Nanobody edits against a HigA antidote protein

An arginine stands out from one helix of the target site, offering a positive charge beside a patch of nonpolar side chains. The target is the HigA family addiction module antidote protein of Pararobbsia silviterrae, possibly a single domain of it. All structures and binding outcomes here are computer predictions, not measurements.

Target sequence: MANSEFIHPGVIVRQHCLERFNLSVTEAAAALGVSRQALTNLLGGKASISPEMALRLDKAFGGGAETWLQRQLLHDLAKARLRLNELNGVRMVTEQQSSLF

Starting nanobody: DVQLVESGGGLVQPGGSLRLSCAASGDIFIIEEMGWYRQAPGKQRELVATIFINGITLYADSVKGRFTISRDNAKNTVYLQMNSLRPEDTAVYYCNALLDSDSEPPAFYWGQGTLVTVSS

Backbone model:
Amino acid sequence: MANSEFIHPGVIVRQHCLERFNLSVTEAAAALGVSRQALTNLLGGKASISPEMALRLDKAFGGGAETWLQRQLLHDLAKARLRLNELNGVRMVTEQQSSLF
Amino acid sequence: DVQLVESGGGLVQPGGSLRLSCAASGDIFIIEEMGWYRQAPGKQRELVATIFINGITLYADSVKGRFTISRDNAKNTVYLQMNSLRPEDTAVYYCNALLDSDSEPPAFYWGQGTLVTVSS
């Protein structure tokens, strides 16, 4: 993809959780204790991994809750940086500013 | 056409050290993370350590303070320094990377594994 976005974590959930264990979406949703629709939204990139979902993913499939959150963070921050680069009016605040300078 | 090649495994006494290396080669666009998982006989593969493109490192609790992960981005290589090794660290260690390539969808790629045996 030309616009440098990081991989949405739903792609990784499909690979590491469903495909690794040969699970259907229905079976994986049951293992996570969530609805089929909630998991479908995550797998399709329409939902983010919350801290609760990260804990569910870790308990059911392993890999570490913090690791799941870091993947989500990288995706979200990359997306936000594209938006912020288009914004004006953000300035650095310094703690030692003196009007004498 | 991505390949991950591990090296550095072997037999070591308890308390000893090993350094694992893993180099990624092939048609690579970007590597979002590289890391190490391990699998002992009869157990599920578990995360050992991973390092993300932004420099954040994460470790399994069982290895914190003993293992150190690092990354050389110019060489697409990840290292795992393993100190104070214990018999329970015995496993096949797999390198992995989460990356985009030109010819495949984004995915985790896995090496073939290197055996680490910690035995008195």
């Amino acid at each position: 993809m030309a616009n440098s976005e990081f991989i949405h974590p739903g792609v990784i959930v499909r690979q590491h959780c469903l495909e690794r264990f040969n699970l259907s979406v229905t079976e994986a949703a049951a293992a996570l204790g969530v609805s089929r629709q909630a998991l479908t939204n995550l797998l399709g990139g329409k939902a983010s991994i919350s801290p609760e979902m990260a804990l569910r993913l870790d308990k059911a499939f392993g890999g570490g809750a913090e690791t799941w959150l870091q993947r989500q963070l990288l995706h979200d921050l990359a997306k936000a940086r594209l938006r912020l680069n288009e914004l004006n009016g953000v300035r650095m605040v310094t703690e030692q500013q003196s009007s004498l300078f | 056409d991505v390949q991950l090649v591990e090296s550095g495994g072997g037999l070591v006494q308890p308390g000893g050290s090993l350094r694992l290396s893993c180099a990624a080669s092939g048609d690579i666009f970007i590597i979002e993370e590289m890391g190490w998982y391990r699998q002992a006989p009869g157990k599920q593969r578990e995360l050992v350590a991973t390092i993300f493109i932004n420099g954040i490192t994460l470790y399994a609790d069982s290895v914190k303070g003993r293992f150190t992960i690092s990354r050389d981005n110019a060489k697409n290589t990840v290292y795992l320094q393993m100190n104070s090794l214990r018999p329970e660290d015995t496993a096949v260690y797999y390198c992995n990377a989460l990356l985009d390539s030109d010819s495949e969808p984004p995915a985790f790629y896995w090496g073939q594994g290197t055996l680490v045996t910690v035995s008195s």

Numbering runs sequentially along each chain, not by an antibody scheme, and residues are the nanobody's unless marked as the target's.

At the start, Glu33 in the first binding loop, CDR1, forms a salt bridge with that arginine, target Arg71. CDR2 lies along the same helix, while CDR3 covers target Ile7, Ile12, Gln15 and His16. Each design is made from and compared with the best one so far, called the parent.

1. What does F108I do in CDR3, where Phe108 rests against target Ile12, His16 and Arg71? Prediction: The edit impairs binding. No reliable pose emerges, and isoleucine may lack the broad face needed to span these residues.

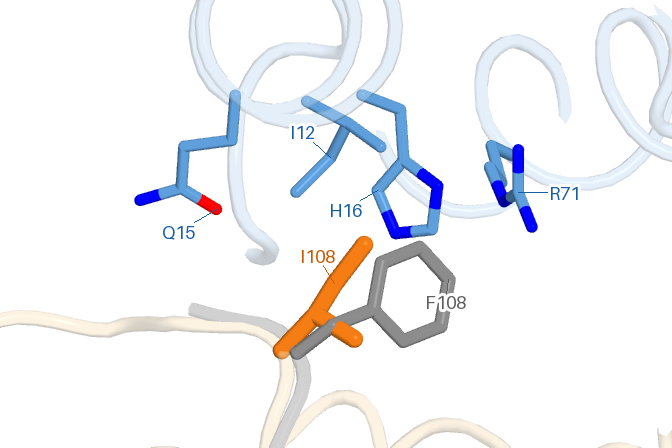
F108I overlaid on the parent's pose near target Ile12, His16 and Arg71, with the old side chain gray, the new one orange and target residues blue. Only one of the repeated predictions is pictured each time, with dashes for its possible hydrogen bonds; the discussion ignores those that don't recur across predictions.

2. Leu98 in CDR3 touches target Ile7 and Ile12, so how does L98F fare? Prediction: It is expected to impair binding. The nanobody's placement becomes uncertain, possibly because the ring is too bulky for the space beside the two isoleucines.

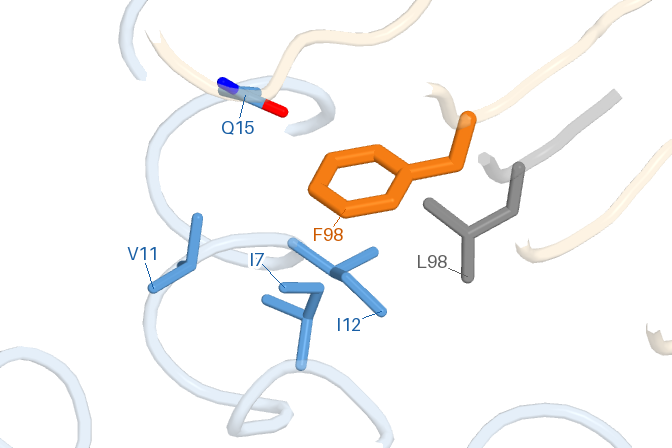
L98F beside target Ile7, Val11, Ile12 and Gln15.

3. What if L98P puts proline at that same contact with target Ile7 and Ile12? Prediction: Binding is impaired, and the model finds no convincing arrangement. Proline restricts the backbone and removes its amide hydrogen, which could distort the base of CDR3.

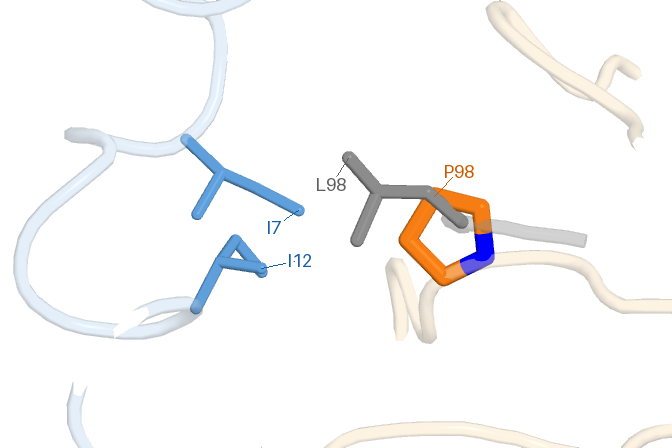
L98P overlaid on the parent's pose, with target Ile7 and Ile12.

4. What comes of I30V+F52H+I53V+F108Y? Ile30 has no stable contact, Phe52 meets target Thr67, Gln70 and Leu74, Ile53 meets target Phe6, and Phe108 spans target Ile12, His16 and Arg71. Prediction: Together the edits impair binding, leaving the pose unresolved. Making two contacting rings more polar may be costly, but no single edit can be blamed.

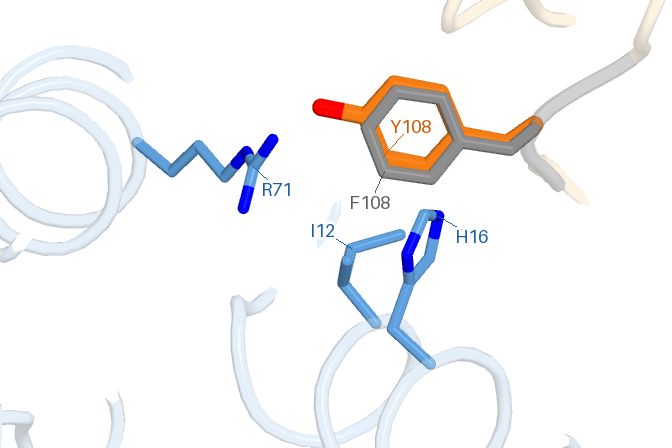
F108Y overlaid on the parent's pose, with target Ile12, His16 and Arg71.

5. How does P106A affect CDR3, where Pro106 touches target Ile7 and makes a backbone hydrogen bond to target Gln15? Prediction: The swap impairs binding. There is no dependable pose to inspect, though proline's rigidity may help shape the loop.

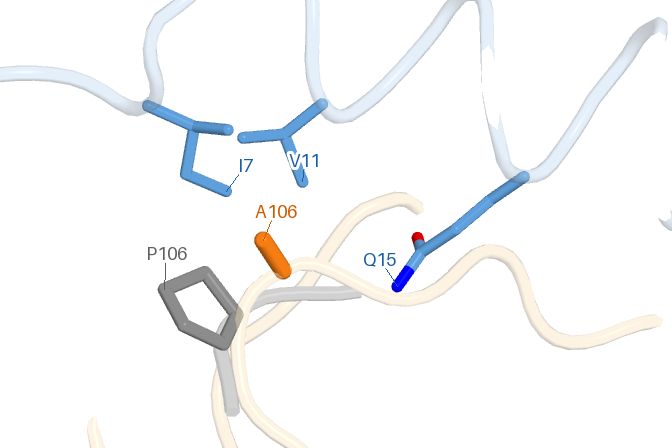
P106A near target Ile7, Val11 and Gln15.

6. Asp100 in CDR3 only grazes target Ile7, so what follows from D100Q? Prediction: The edit greatly improves binding, and this design becomes the parent. Gln100 lies against target Ile7 and hydrogen bonds to the backbone of target Glu5. Glutamine is longer than aspartate and can donate a hydrogen bond, which probably explains the new contacts. Removing a negative charge near a glutamate may also help.

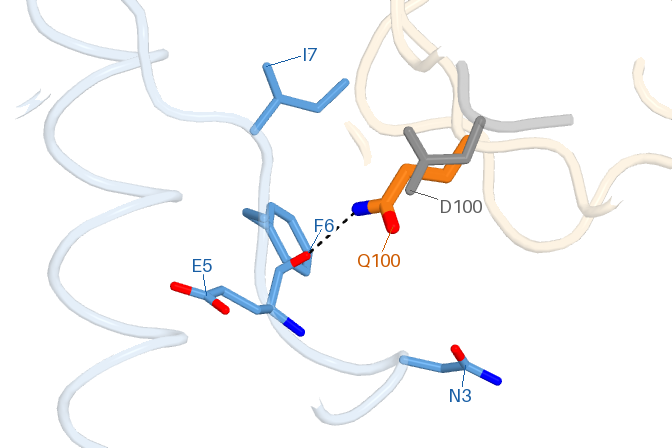
D100Q with target Asn3, Glu5, Phe6 and Ile7.

7. What happens with E32F in CDR1, where Glu32 contacts target Phe6 and Ile7 and hydrogen bonds to the latter's backbone? Prediction: Binding is severely impaired. The pose shifts, and Phe32 touches only target Ile7. Contacts from Ile30 and Ile53 to target Phe6 disappear, as does the bond from Gln100 to target Glu5. The glutamate's hydrogen bond, which a phenyl ring cannot make, likely holds this region in register.

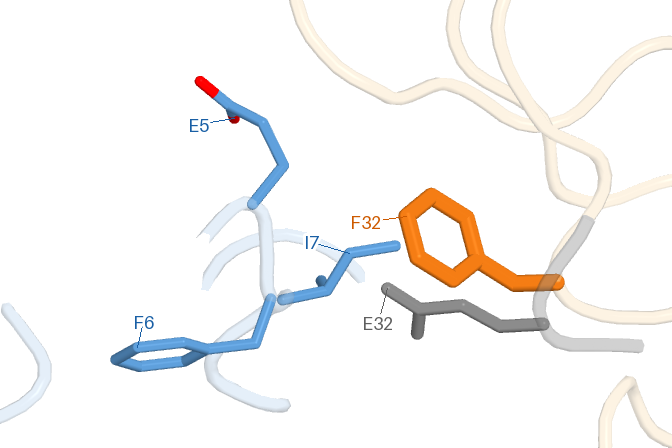
E32F beside target Glu5, Phe6 and Ile7.

8. How does F29P+L98G+P106T+F108L compare with the parent? Phe29 touches target Asn3, Leu98 target Ile7 and Ile12, and Pro106 target Ile7. Phe108 meets target Ile12, His16 and Arg71, and its backbone bonds to target Gln15. Prediction: The combination strongly impairs binding and yields no trustworthy pose. Lost nonpolar surface and altered loop flexibility are plausible causes that cannot be separated here.

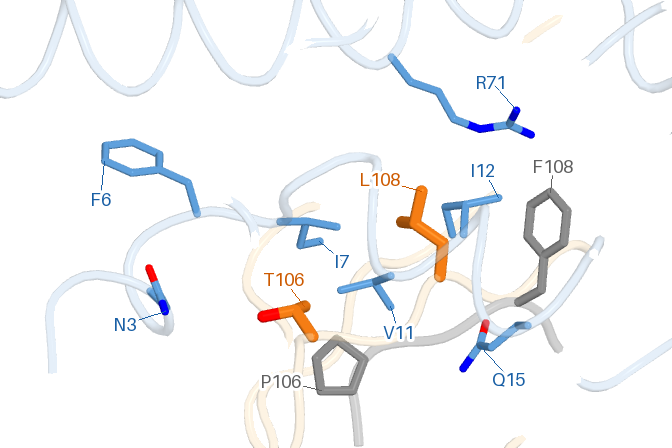
F108L+P106T among target Ile7, Val11, Ile12, Gln15 and Arg71.

9. Leu58 in CDR2 leans on target Glu66 and Thr67, so what is the effect of L58Q? Prediction: This edit impairs binding sharply. Gln58 keeps the contact with target Glu66 but loses target Thr67. Although both partners are polar, their carbon atoms may be better covered by a nonpolar side chain.

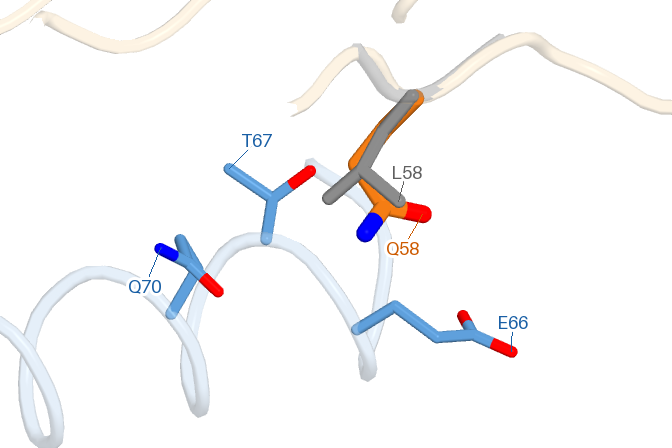
L58Q against target Glu66, Thr67 and Gln70.

10. What does I53V change in CDR2, where Ile53 now touches target Phe6 and Leu74? Prediction: Impaired binding is expected. Val53 keeps both partners, but Glu32 and Gln100 no longer sit snugly against target Ile7. Removing one carbon may alter how the neighboring loops settle.

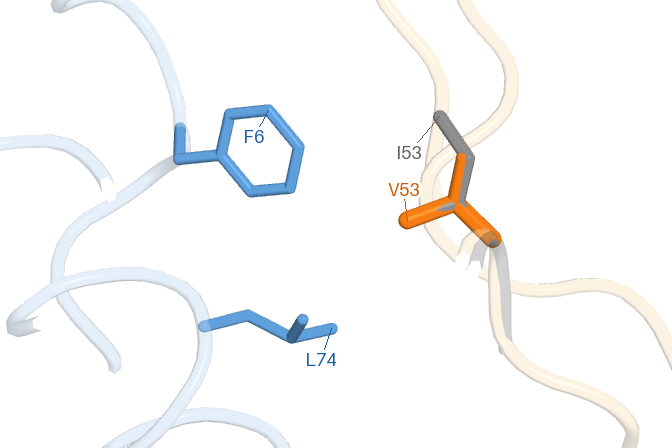
I53V with target Phe6 and Leu74.

11. Asn54 in CDR2 rests on target Leu74, so how does N54D turn out? Prediction: It greatly impairs binding, and the model cannot place the nanobody with confidence. The side chains are similar in shape, suggesting that a negative charge is unwelcome beside this leucine.

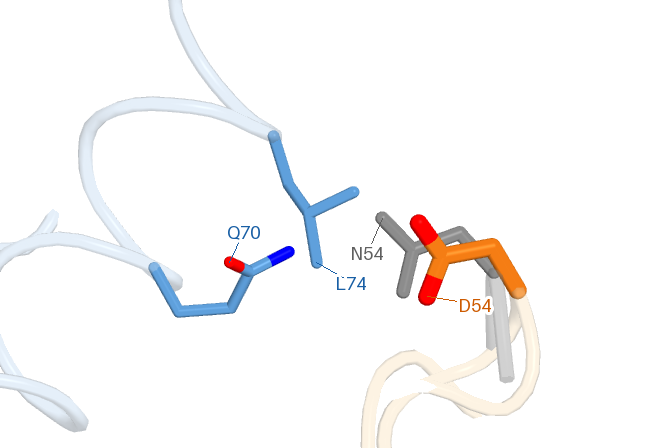
N54D overlaid on the parent's pose, with target Gln70 and Leu74.

12. What results from F29Y+F52L+I53V+N54F? Phe29 touches target Asn3, and Phe52 covers target Thr67, Gln70, Arg71 and Leu74. Ile53 meets target Phe6 and shares target Leu74 with Asn54. Prediction: Binding is heavily impaired, with no settled pose. Reshaping three adjacent CDR2 residues may spoil their fit to the helix. I53V is unfavorable alone, but its share here is unknown.

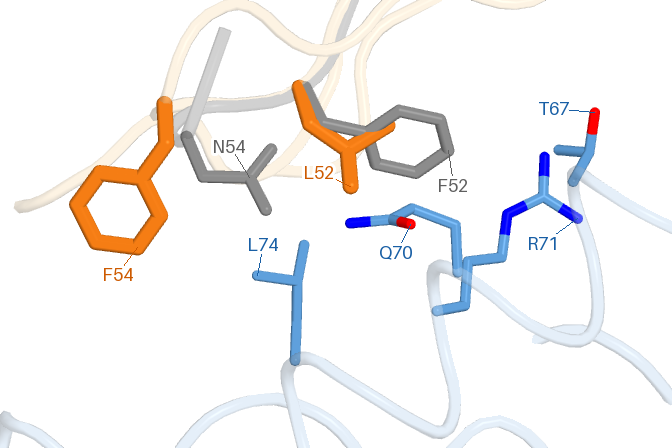
F52L+N54F overlaid on the parent's pose, with target Thr67, Gln70, Arg71 and Leu74.

13. What if F52Y adds a hydroxyl to the ring covering target Thr67, Gln70, Arg71 and Leu74? Prediction: The addition impairs binding by a wide margin. No credible pose remains, perhaps because the hydroxyl finds neither room nor a hydrogen bond partner against the helix.

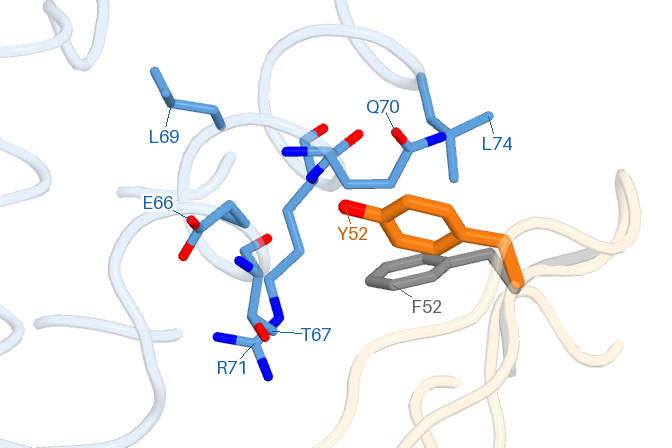
F52Y overlaid on the parent's pose, with target Thr67, Gln70, Arg71 and Leu74.

14. Leu99 in CDR3 just brushes target Ile7, so what does L99E do? Prediction: It strongly impairs binding and leaves the complex poorly defined. So faint a contact does not explain the result, although leucine might support the loop's own structure.

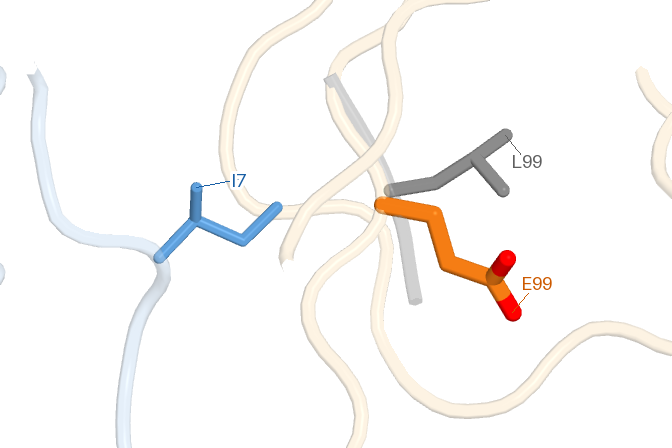
L99E overlaid on the parent's pose, with target Ile7.

15. How does L98V fare where Leu98 meets target Ile7 and Ile12? Prediction: Binding improves, and L98V joins D100Q in the parent. Val98 touches only target Ile12, while Ile30 loses target Phe6 and Phe108 loses target Arg71, so the contacts do not account for the gain. Given the phenylalanine and proline results, a compact side chain that favors an extended backbone may fit best.

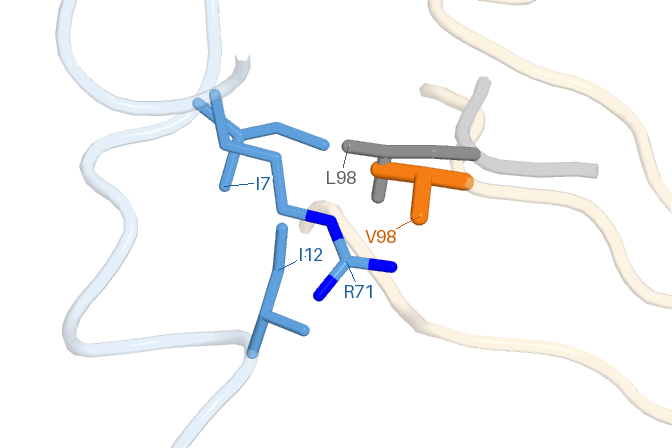
L98V near target Ile7, Ile12 and Arg71.

16. What does P106A do in this parent, where Pro106 only skims target Gln15? Prediction: Once again the edit impairs binding. Ala106 gains a contact with target Ile7, but Gln100 loses its packing against that residue. This fits the idea that proline matters through loop shape, even when it scarcely touches the target.

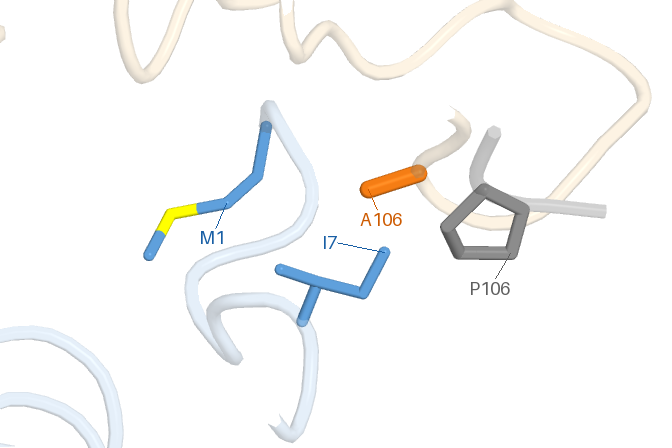
P106A with target Met1 and Ile7.

17. What is the outcome of F29N+E33F+Q100K+F108D? Phe29 now has no lasting contact, and Glu33 forms the salt bridge with target Arg71. Gln100 engages target Glu5 and Ile7, and Phe108 target Ile12, Gln15 and His16. Prediction: These edits severely impair binding, and no reliable pose is found. Removing the salt bridge's acid and putting charge on a nonpolar patch could both contribute, though neither is tested alone.

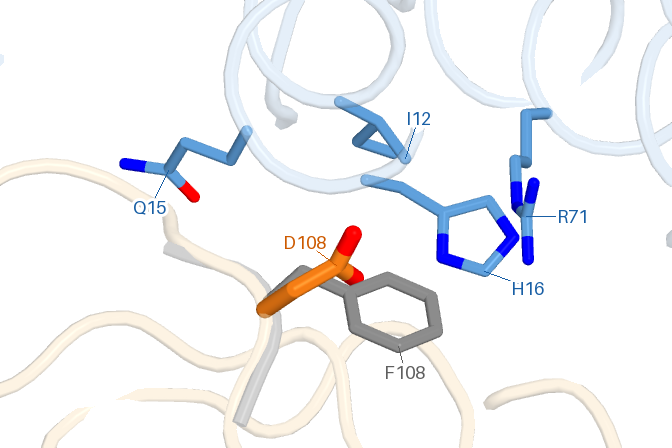
F108D overlaid on the parent's pose, with target Ile12, Gln15, His16 and Arg71.

18. What comes of F29L+T57K+L58I+A107G? Phe29 and Thr57 have no stable contacts, Leu58 leans on target Glu66 and Thr67, and Ala107 grazes target Ile7 and Gln15. Prediction: The set improves binding and is kept. Leu29 reaches target Ala2, Ile30 regains target Phe6, and Ile58 retains both partners. Lys57 makes no steady contact, and Gly107 lightly touches target Ile7, Ile12 and Gln15. The added CDR1 packing may help, but no edit can be credited alone.

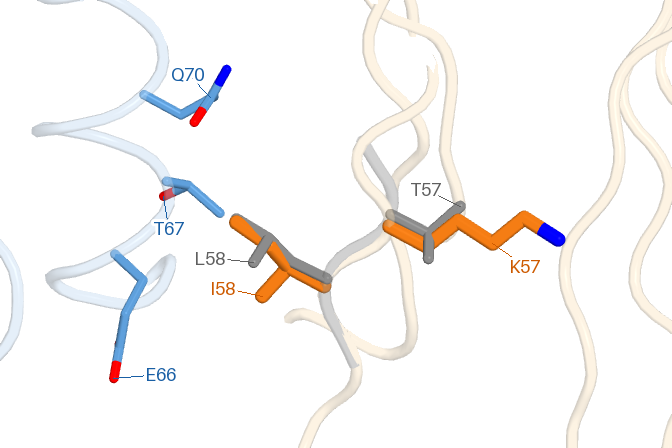
T57K+L58I with target Glu66, Thr67 and Gln70.

Design 18 is the best overall, carrying F29L+T57K+L58I+L98V+D100Q+A107G. It is predicted to improve binding greatly over the start, and its interface is modelled with moderate confidence.

Final nanobody: DVQLVESGGGLVQPGGSLRLSCAASGDILIIEEMGWYRQAPGKQRELVATIFINGIKIYADSVKGRFTISRDNAKNTVYLQMNSLRPEDTAVYYCNAVLQSDSEPPGFYWGQGTLVTVSS

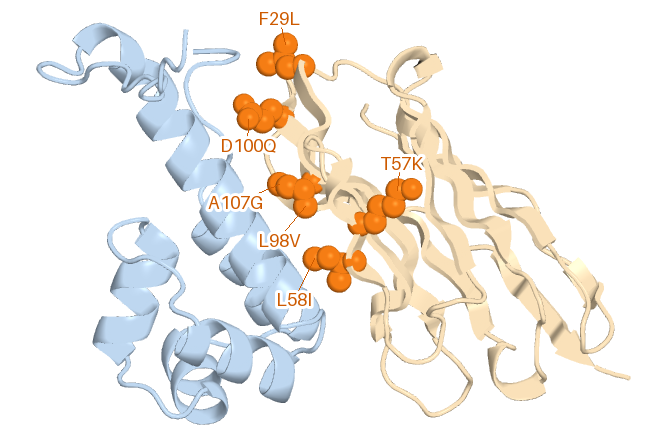
The final complex, with the target pale blue, the nanobody pale orange and side chains that differ from the start as orange spheres.

Near the target's N terminus, the predictions favor polar side chains long enough to hydrogen bond to its backbone while packing against it: Glu32 at target Ile7 and Gln100 at target Glu5. Along the helix bearing target Arg71, they favor a plain phenyl ring at nanobody position 52, isoleucine at 53, neutral asparagine at 54, and leucine or isoleucine at 58. Glu33 retains its salt bridge, though its value is never isolated. Within CDR3, they favor compact Val98 on target Ile12, aromatic Phe108 across target Ile12 and His16, and Leu99 and Pro106, probably for loop shape.

The predictions argue against a negative charge at nanobody position 54 or 99, added polarity at 52 or 58, phenylalanine at 32 or 98, proline at 98, and smaller side chains at 53, 106 or 108.